An antibody Fv against a TusA family sulfurtransferase

An arginine standing just beyond two consecutive aspartates in a loop was the most distinctive residue of this site. The target was a TusA family sulfurtransferase from an uncultured Cohaesibacter species, and the binder was an antibody Fv, whose heavy chain (HC) and light chain (LC) are each numbered sequentially here. All structures and binding effects described below came from computation, and none was measured.

The target sequence: MTELDLSDLKCPMPTLLTQKALERLMPGDRLHVTTTDPMARIDLPHFCSQKQHTLVEMHQLDDTRMIFIIQKGEADPSREA

The starting Fv: VH: EVKLVESEGGLVQPGSSMKFSCTASGFDELFNYMAWVRQVPGKGLEWVANIKIITGKIDYLDSLKSRFIISRDNAKNILYLQMSSLKSEDTATYYCARSSVVRGMQYWGQGTTLTVSS VL: DIVMTQSQKFMSTSVGDRVSVTCKASQNVYFSLAWYQQKPGQSPKALIYSISNRFSGVPDRFTGSGSGTDFTLTINNVQSEDLAYFCQQRYRDGITFGGGTKLEIK

Structure prediction before any mutation:
Amino acid sequence: MTELDLSDLKCPMPTLLTQKALERLMPGDRLHVTTTDPMARIDLPHFCSQKQHTLVEMHQLDDTRMIFIIQKGEADPSREA
Amino acid sequence: EVKLVESEGGLVQPGSSMKFSCTASGFDELFNYMAWVRQVPGKGLEWVANIKIITGKIDYLDSLKSRFIISRDNAKNILYLQMSSLKSEDTATYYCARSSVVRGMQYWGQGTTLTVSS
Amino acid sequence: DIVMTQSQKFMSTSVGDRVSVTCKASQNVYFSLAWYQQKPGQSPKALIYSISNRFSGVPDRFTGSGSGTDFTLTINNVQSEDLAYFCQQRYRDGITFGGGTKLEIK
Repeated sequence: MTELDLSDLKCPMPTLLTQKALERLMPGDRLHVTTTDPMARIDLPHFCSQKQHTLVEMHQLDDTRMIFIIQKGEADPSREA
Repeated sequence: EVKLVESEGGLVQPGSSMKFSCTASGFDELFNYMAWVRQVPGKGLEWVANIKIITGKIDYLDSLKSRFIISRDNAKNILYLQMSSLKSEDTATYYCARSSVVRGMQYWGQGTTLTVSS
Repeated sequence: DIVMTQSQKFMSTSVGDRVSVTCKASQNVYFSLAWYQQKPGQSPKALIYSISNRFSGVPDRFTGSGSGTDFTLTINNVQSEDLAYFCQQRYRDGITFGGGTKLEIK
């Protein structure tokens, strides 16, 4: 399990750093992302949809922190992400 | 393999300064944060400070933030604790720890002892 | 600041017993509650995270429970070593540990 703490970062940084972290992972690997930016509830699901990653779970850790569990999707060799 | 090694401890007089280092190996740069935790002999654990790896955000125990400075050499993956105006109550074993938001402090060094005595 | 209280500093027990180590937070810490074990002369070892999740390699005789402000570490089949157990919150106002509970094996 790989964990990424993006607390206190604001749009667009949570999405950008999530993308960077996923580039280091293999398809099927999971990334646990912690955020405090309310926009991440919109931005990270959208990012997953656009980049063909799976949002496995999204839940609150507490009143300020949200956890996103993202599974890296399969890369299409003929397609650039 | 994850490993944390603190620098050698010491005996110092009140009012002195001391700097500890902690060399971290086997860690991904994306990990969450590093921390210092201390333990007075026969007593419980007390968090001193932490630094988040990604953002560089630093948090201190309020009572120590005027005298203690946490810092990190990102290129060498070394964590530091600079301690000044030392008092006898700062006598403790100091642990370097690596932590995540969800799982807490999974990785601990072996500890290094500071003795502040007149 | 969030105060973590372990009201029993020492607990007497026997090998094979079941004991409950309690921890009370001064305010709701949600799921950000962990338990650590420390053997004499050693660094702390992580046992439980997020109230009830065991770390890999931790025996199932250790069970975490509770919610909000009241938490319990239940230890079944107590072993023959004197050990200390600490709760920890990581919700806000820094990181705070409980004062610890030491099991004394008779």

That arginine, target R65, faced the LC along with D62 and D63. The HC covered the acidic N-terminal stretch of the target, including E3, D5 and D8, and reached A21 and R24 on a helix. Each mutant was compared with the parent sequence, meaning the best design up to that point.

The first mutant combined HC I54L in CDR-H2 with LC Y30K in CDR-L1. The isoleucine had rested against target L4, and the tyrosine against target D62 and D63. This form of the binder was predicted to grip the target far less tightly. It had no reliable docked position, so its contacts could not be read. A lysine might seem a natural partner for aspartates, but any benefit of its charge was evidently insufficient in this pairing, and the loss could not be assigned to either mutation.

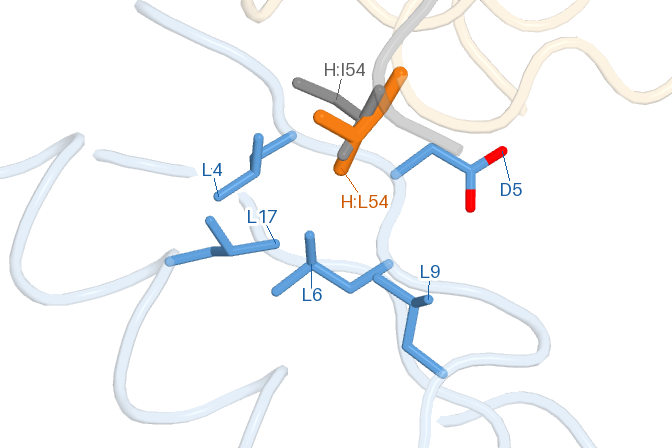
HC I54L near target L4, D5, L6, L9 and L17, with the old side chain in gray, the new one in orange and target residues in blue. Each close-up shows one of several predicted models, with close polar atoms joined by dashes; the description keeps to bonds found in a majority of the models.

LC R92I, in CDR-L3, replaced an arginine that formed a salt bridge with target D63. Compared with the parent sequence, it produced much looser predicted binding. The complex could not be modelled with confidence. Isoleucine is short, branched and uncharged, so a plausible reading was that it suited the edge of an acidic loop poorly.

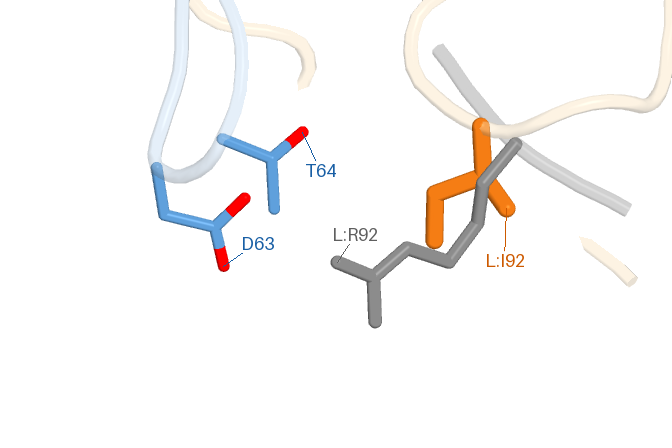
LC R92I with target D63 and T64.

LC Y30G removed the ring that lay against target D62 and D63. Carrying it, the binder was expected to attach less firmly. The glycine made no lasting contact, and the effects reached CDR-H3: HC V102 and R103 lost their hydrogen bonds to target E3 and M1, respectively, although HC F31 now met E3 and V102 met I67. The ring probably helped seat the whole Fv by giving the aspartate loop a broad surface to lean on.

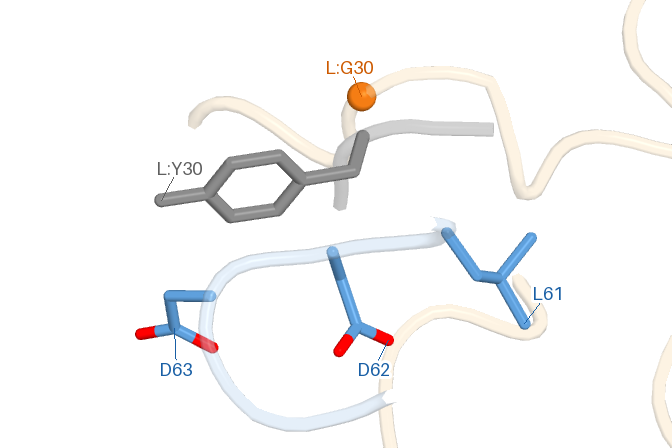
LC Y30G with target L61, D62 and D63.

LC Y30V and LC Y91R were tried together. Both tyrosines had touched target D62 and D63, and Y91, in CDR-L3, also hydrogen-bonded to D63. The mutant came out as affinity-lowering in the prediction. No dependable arrangement of the complex emerged. Adding positive charge had apparently not made up for losing the aromatic rings, though the share of each mutation remained unknown.

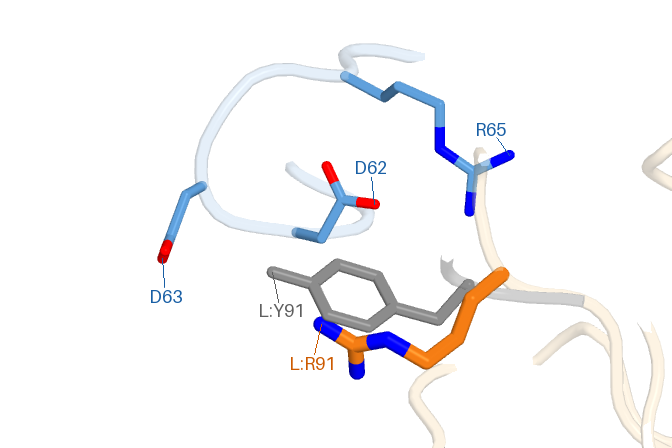
LC Y91R, one mutation of the pair, with target D62, D63 and R65.

Another mutant paired HC R103L with LC R92M. HC R103, in CDR-H3, had lain along target M1, hydrogen-bonded to its backbone and formed a salt bridge with E3, while LC R92 bridged to target D63. In short, much worse binding was predicted. The model offered no trustworthy placement on the target. Both mutations exchanged a positive charge for a hydrophobic group beside a carboxylate, which could have weakened both chains' contacts at once.

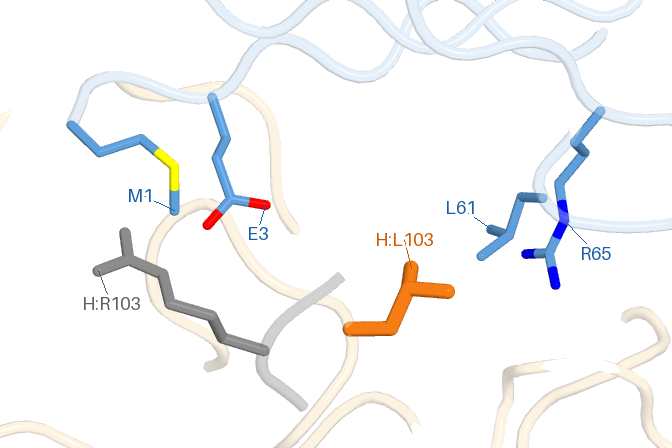
HC R103L, with the mutant laid onto the parent's pose, near target M1, E3, L61 and R65.

HC R103T changed that same arginine, the partner of target M1 and E3, on its own. Predicted recognition of the target was poorer. The threonine only grazed E3, while HC S100 lost its hold on E3 and HC V101 came away from target D5. New contacts from HC N32 to the E3 backbone and from LC Y30 to target L61 did not compensate. Threonine was probably too short to lie along the N terminus and keep CDR-H3 in place.

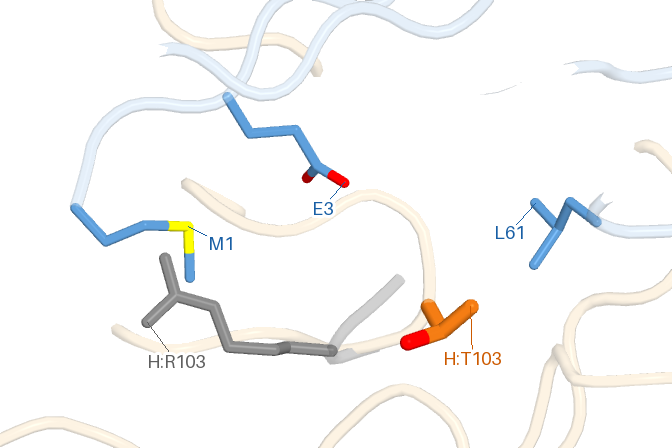
HC R103T with target M1, E3 and L61.

HC L30F and HC F31G altered adjacent positions in CDR-H1. The leucine had sat against target L4 and A21, whereas the phenylalanine only brushed target E3. This form of the binder was predicted to grip the target more tightly, and it became the parent sequence. The new F30 contacted target T2, A21 and R24, and G31 lay lightly against E3, L4 and D5, while HC I54 let go of L4. In effect the aromatic ring had moved one position along the loop. It may have filled the space between the target's first strand and its helix better than leucine, with glycine giving the loop room to adjust, but the two mutations were never separated.

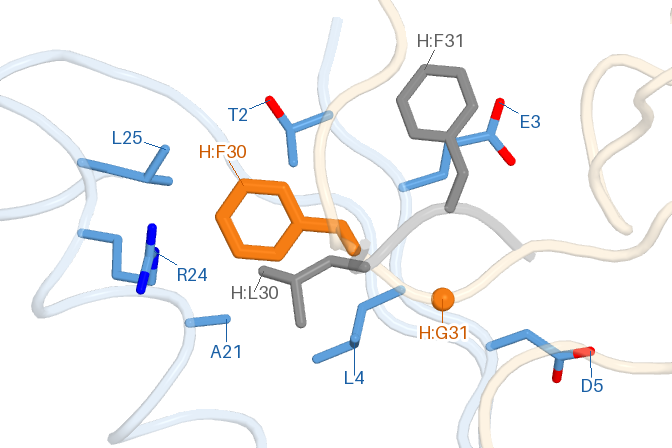
HC L30F and F31G with target T2, E3, L4, D5, A21, R24 and L25.

LC R92I was then made in this new background, where the arginine still paired with target D63. Set against the parent sequence, it gave far looser computed binding. Once more there was no credible docked complex, which suggested that the altered CDR-H1 had not relieved the need for this CDR-L3 residue.

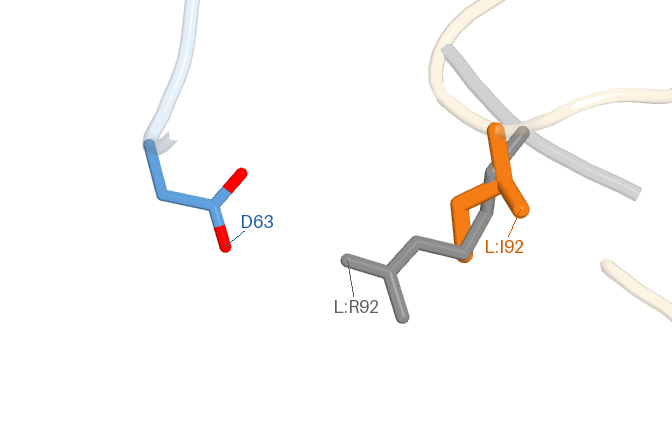
LC R92I, with the mutant laid onto the parent's pose, beside target D63.

HC V102S came together with LC S32E. The valine, in CDR-H3, had pressed against target E3 and hydrogen-bonded to it through its own backbone, and the serine, in CDR-L1, had hydrogen-bonded to target R65. With these mutations, the binder was expected to attach much less firmly. Its position on the target was left unresolved. Glutamate could in principle pair with R65, but it also brought negative charge toward an acidic loop, and serine offered less packing surface than valine. Either could have been responsible.

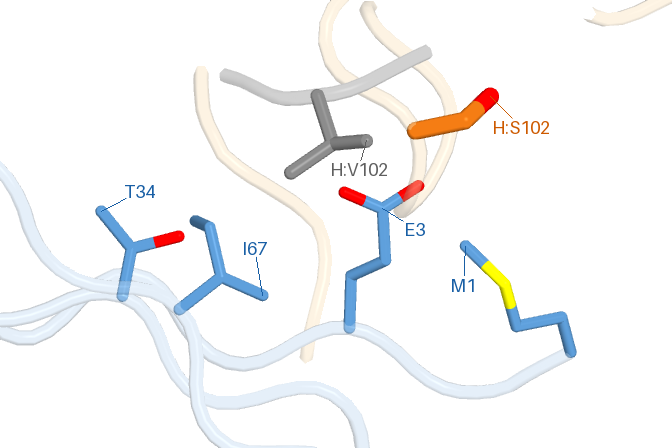
HC V102S, with the mutant laid onto the parent's pose, near target M1, E3, T34 and I67.

HC D28A and LC S32L formed the next mutant. The CDR-H1 aspartate had bridged to target R24 in the starting design but had no stable contact in the parent sequence, while the serine still bonded to target R65. The prediction classed the pair as strongly affinity-lowering. The alanine made no lasting contact either, and the leucine lay against target L61 in place of the bond to R65. LC R92 lost its salt bridge with target D63, although HC K52 gained packing with target D5. A bulkier residue at LC 32 may have displaced the aspartate loop, but a contribution from D28A could not be excluded.

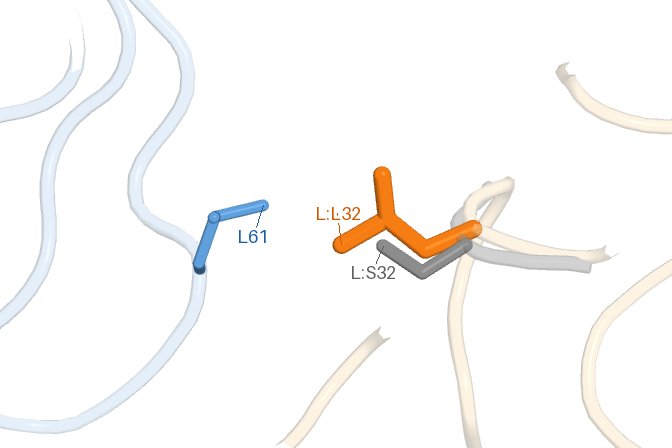
LC S32L, with the parent binder laid onto the mutant's pose, beside target L61.

HC Y33T changed a CDR-H1 tyrosine that had no persistent contact with the target. Put briefly, better binding was predicted, and this mutant became the parent sequence. The threonine made only glancing contact with target D5, and HC R103 lost its salt bridge with target E3, so the contacts did not explain the gain. Removing a large ring may have let the neighboring loops settle differently. The result also suggested that the value of R103 did not rest on that salt bridge alone.

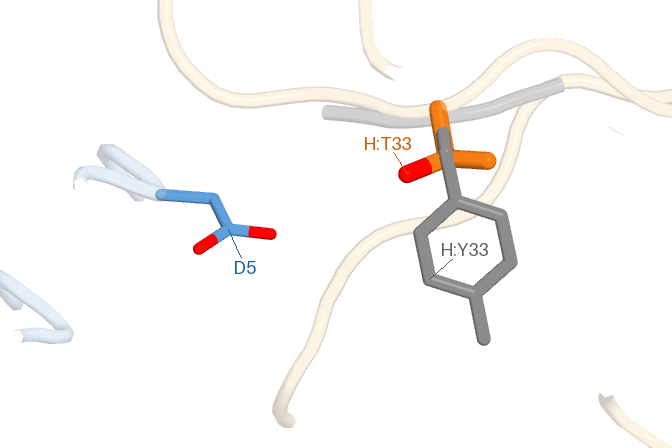
HC Y33T with target D5.

LC R90K, in CDR-L3, kept the charge of a residue whose backbone hydrogen-bonded to target R65. Recognition of the target was computed to be poorer. The lysine scarcely reached R65. HC V102 lost contact with target M1 and HC R103 lost a backbone hydrogen bond to E3, while HC I54 regained target L4. Since the original contact ran through the main chain, the arginine side chain probably had a supporting role within the Fv that charge alone could not fill.

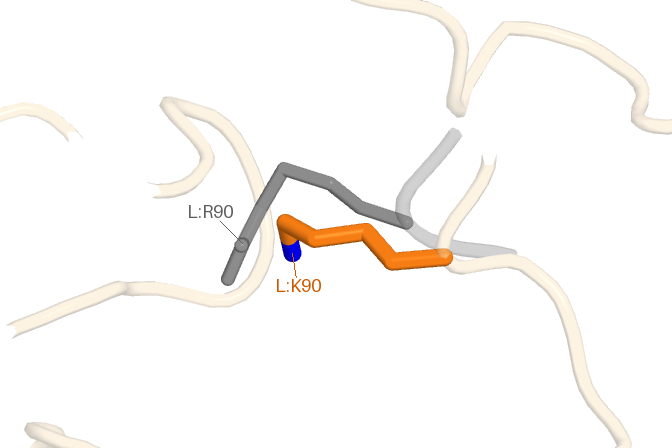
LC R90K, with no target residue close enough to be drawn.

LC Y91S shortened a tyrosine that lay against target D62 and D63, hydrogen-bonded to D63 and, through its backbone, bonded to R65. This form was predicted to hold the target far less tightly. The serine kept only a faint contact with R65. LC R92 now touched target T64, but HC E29 lost a salt bridge with target R24 and HC R103 lost its backbone bond to E3. A hydroxyl without the ring presumably could neither reach D63 nor cover the loop.

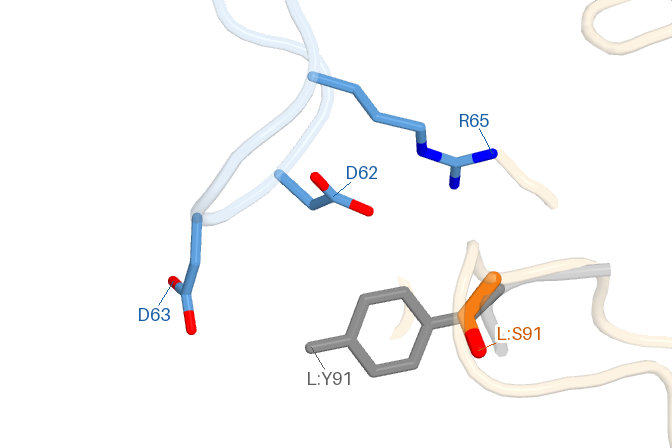
LC Y91S with target D62, D63 and R65.

LC R90T put a small, branched residue in place of the arginine whose backbone bonded to target R65. Relative to the parent sequence, it produced much looser modelled binding. The backbone bond survived, yet HC V102 lost its contacts with target M1 and E3, despite new packing of HC E29 against target R24 and of HC R103 against E3. As with lysine, the disturbance showed up in CDR-H3, suggesting that LC R90 helped position that loop.

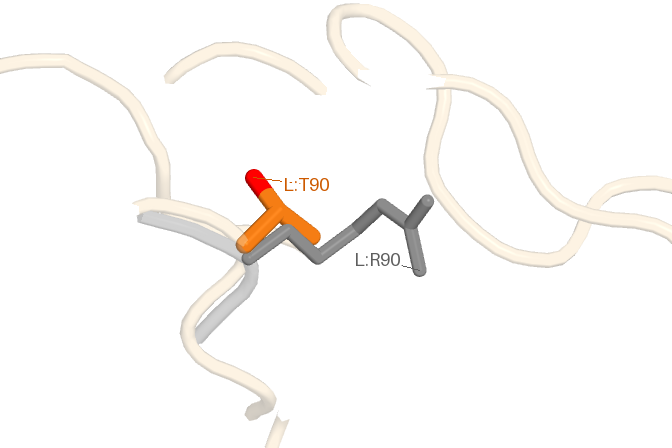
LC R90T, with no target residue near enough to be shown.

LC R92I was also tested in this parent sequence, where the arginine made only slight contact with target D63. Carrying it, the binder was predicted to attach far less firmly. The isoleucine had no stable target contact, and the neighboring LC D93 came close to the like-charged target D8. HC K52 switched its salt bridge from target D5 to D8, HC S100 and V102 lost packing with E3 and M1, respectively, and HC V101 picked up R65. The arginine may therefore have offset negative charge between the two proteins even without a firm salt bridge.

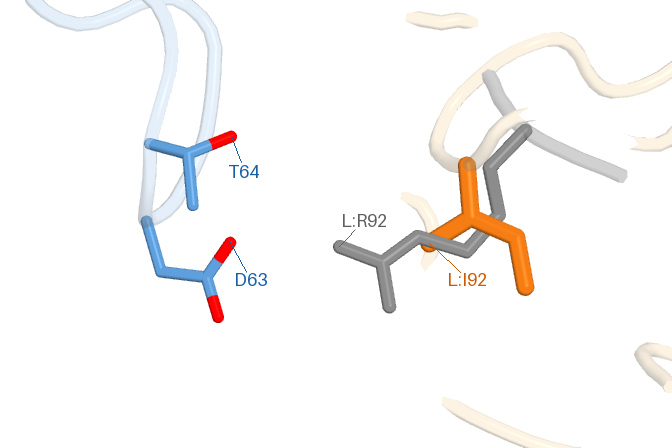
LC R92I beside target D63 and T64.

The best design overall carried HC L30F, F31G and Y33T with an unchanged LC. It was predicted to bind far better than the starting Fv, and its interface was modelled with moderate confidence.

The final Fv: VH: EVKLVESEGGLVQPGSSMKFSCTASGFDEFGNTMAWVRQVPGKGLEWVANIKIITGKIDYLDSLKSRFIISRDNAKNILYLQMSSLKSEDTATYYCARSSVVRGMQYWGQGTTLTVSS VL: DIVMTQSQKFMSTSVGDRVSVTCKASQNVYFSLAWYQQKPGQSPKALIYSISNRFSGVPDRFTGSGSGTDFTLTINNVQSEDLAYFCQQRYRDGITFGGGTKLEIK

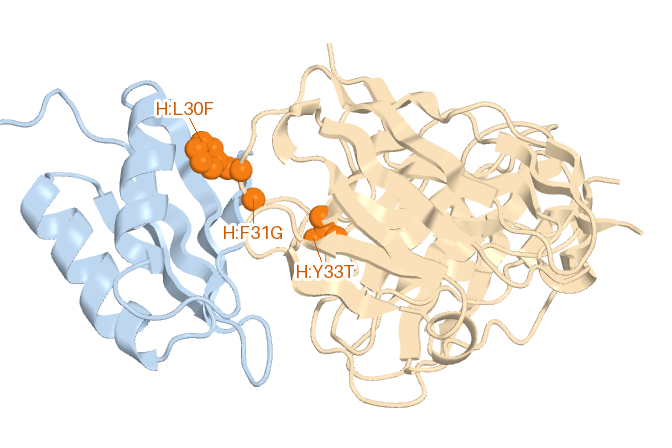
The whole final complex, with the target in pale blue, the binder in pale orange and the side chains that differ from the start as orange spheres.

Taken together, the predictions favored an aromatic residue at HC 30, lying against target L4, K20, A21 and R24, in combination with glycine at HC 31, and threonine over tyrosine at HC 33. Around these, the final model paired HC E29 with target R24, and HC K52 and K57 with D5 and D8, though none of these binder residues was mutated. HC S100 through R103 held the target's N-terminal stretch, with the long arginine preferred to threonine at 103.

At the target's D62, D63 and R65, the predictions favored tyrosines at LC 30 and 91 and arginines at LC 90 and 92. The small, polar LC S32 and the nonpolar HC V102 also looked worth keeping, although each was changed only alongside another mutation. They argued against shrinking those tyrosines, placing a hydrophobic residue at LC 92, or treating an arginine as replaceable because its side chain made little direct contact with the target.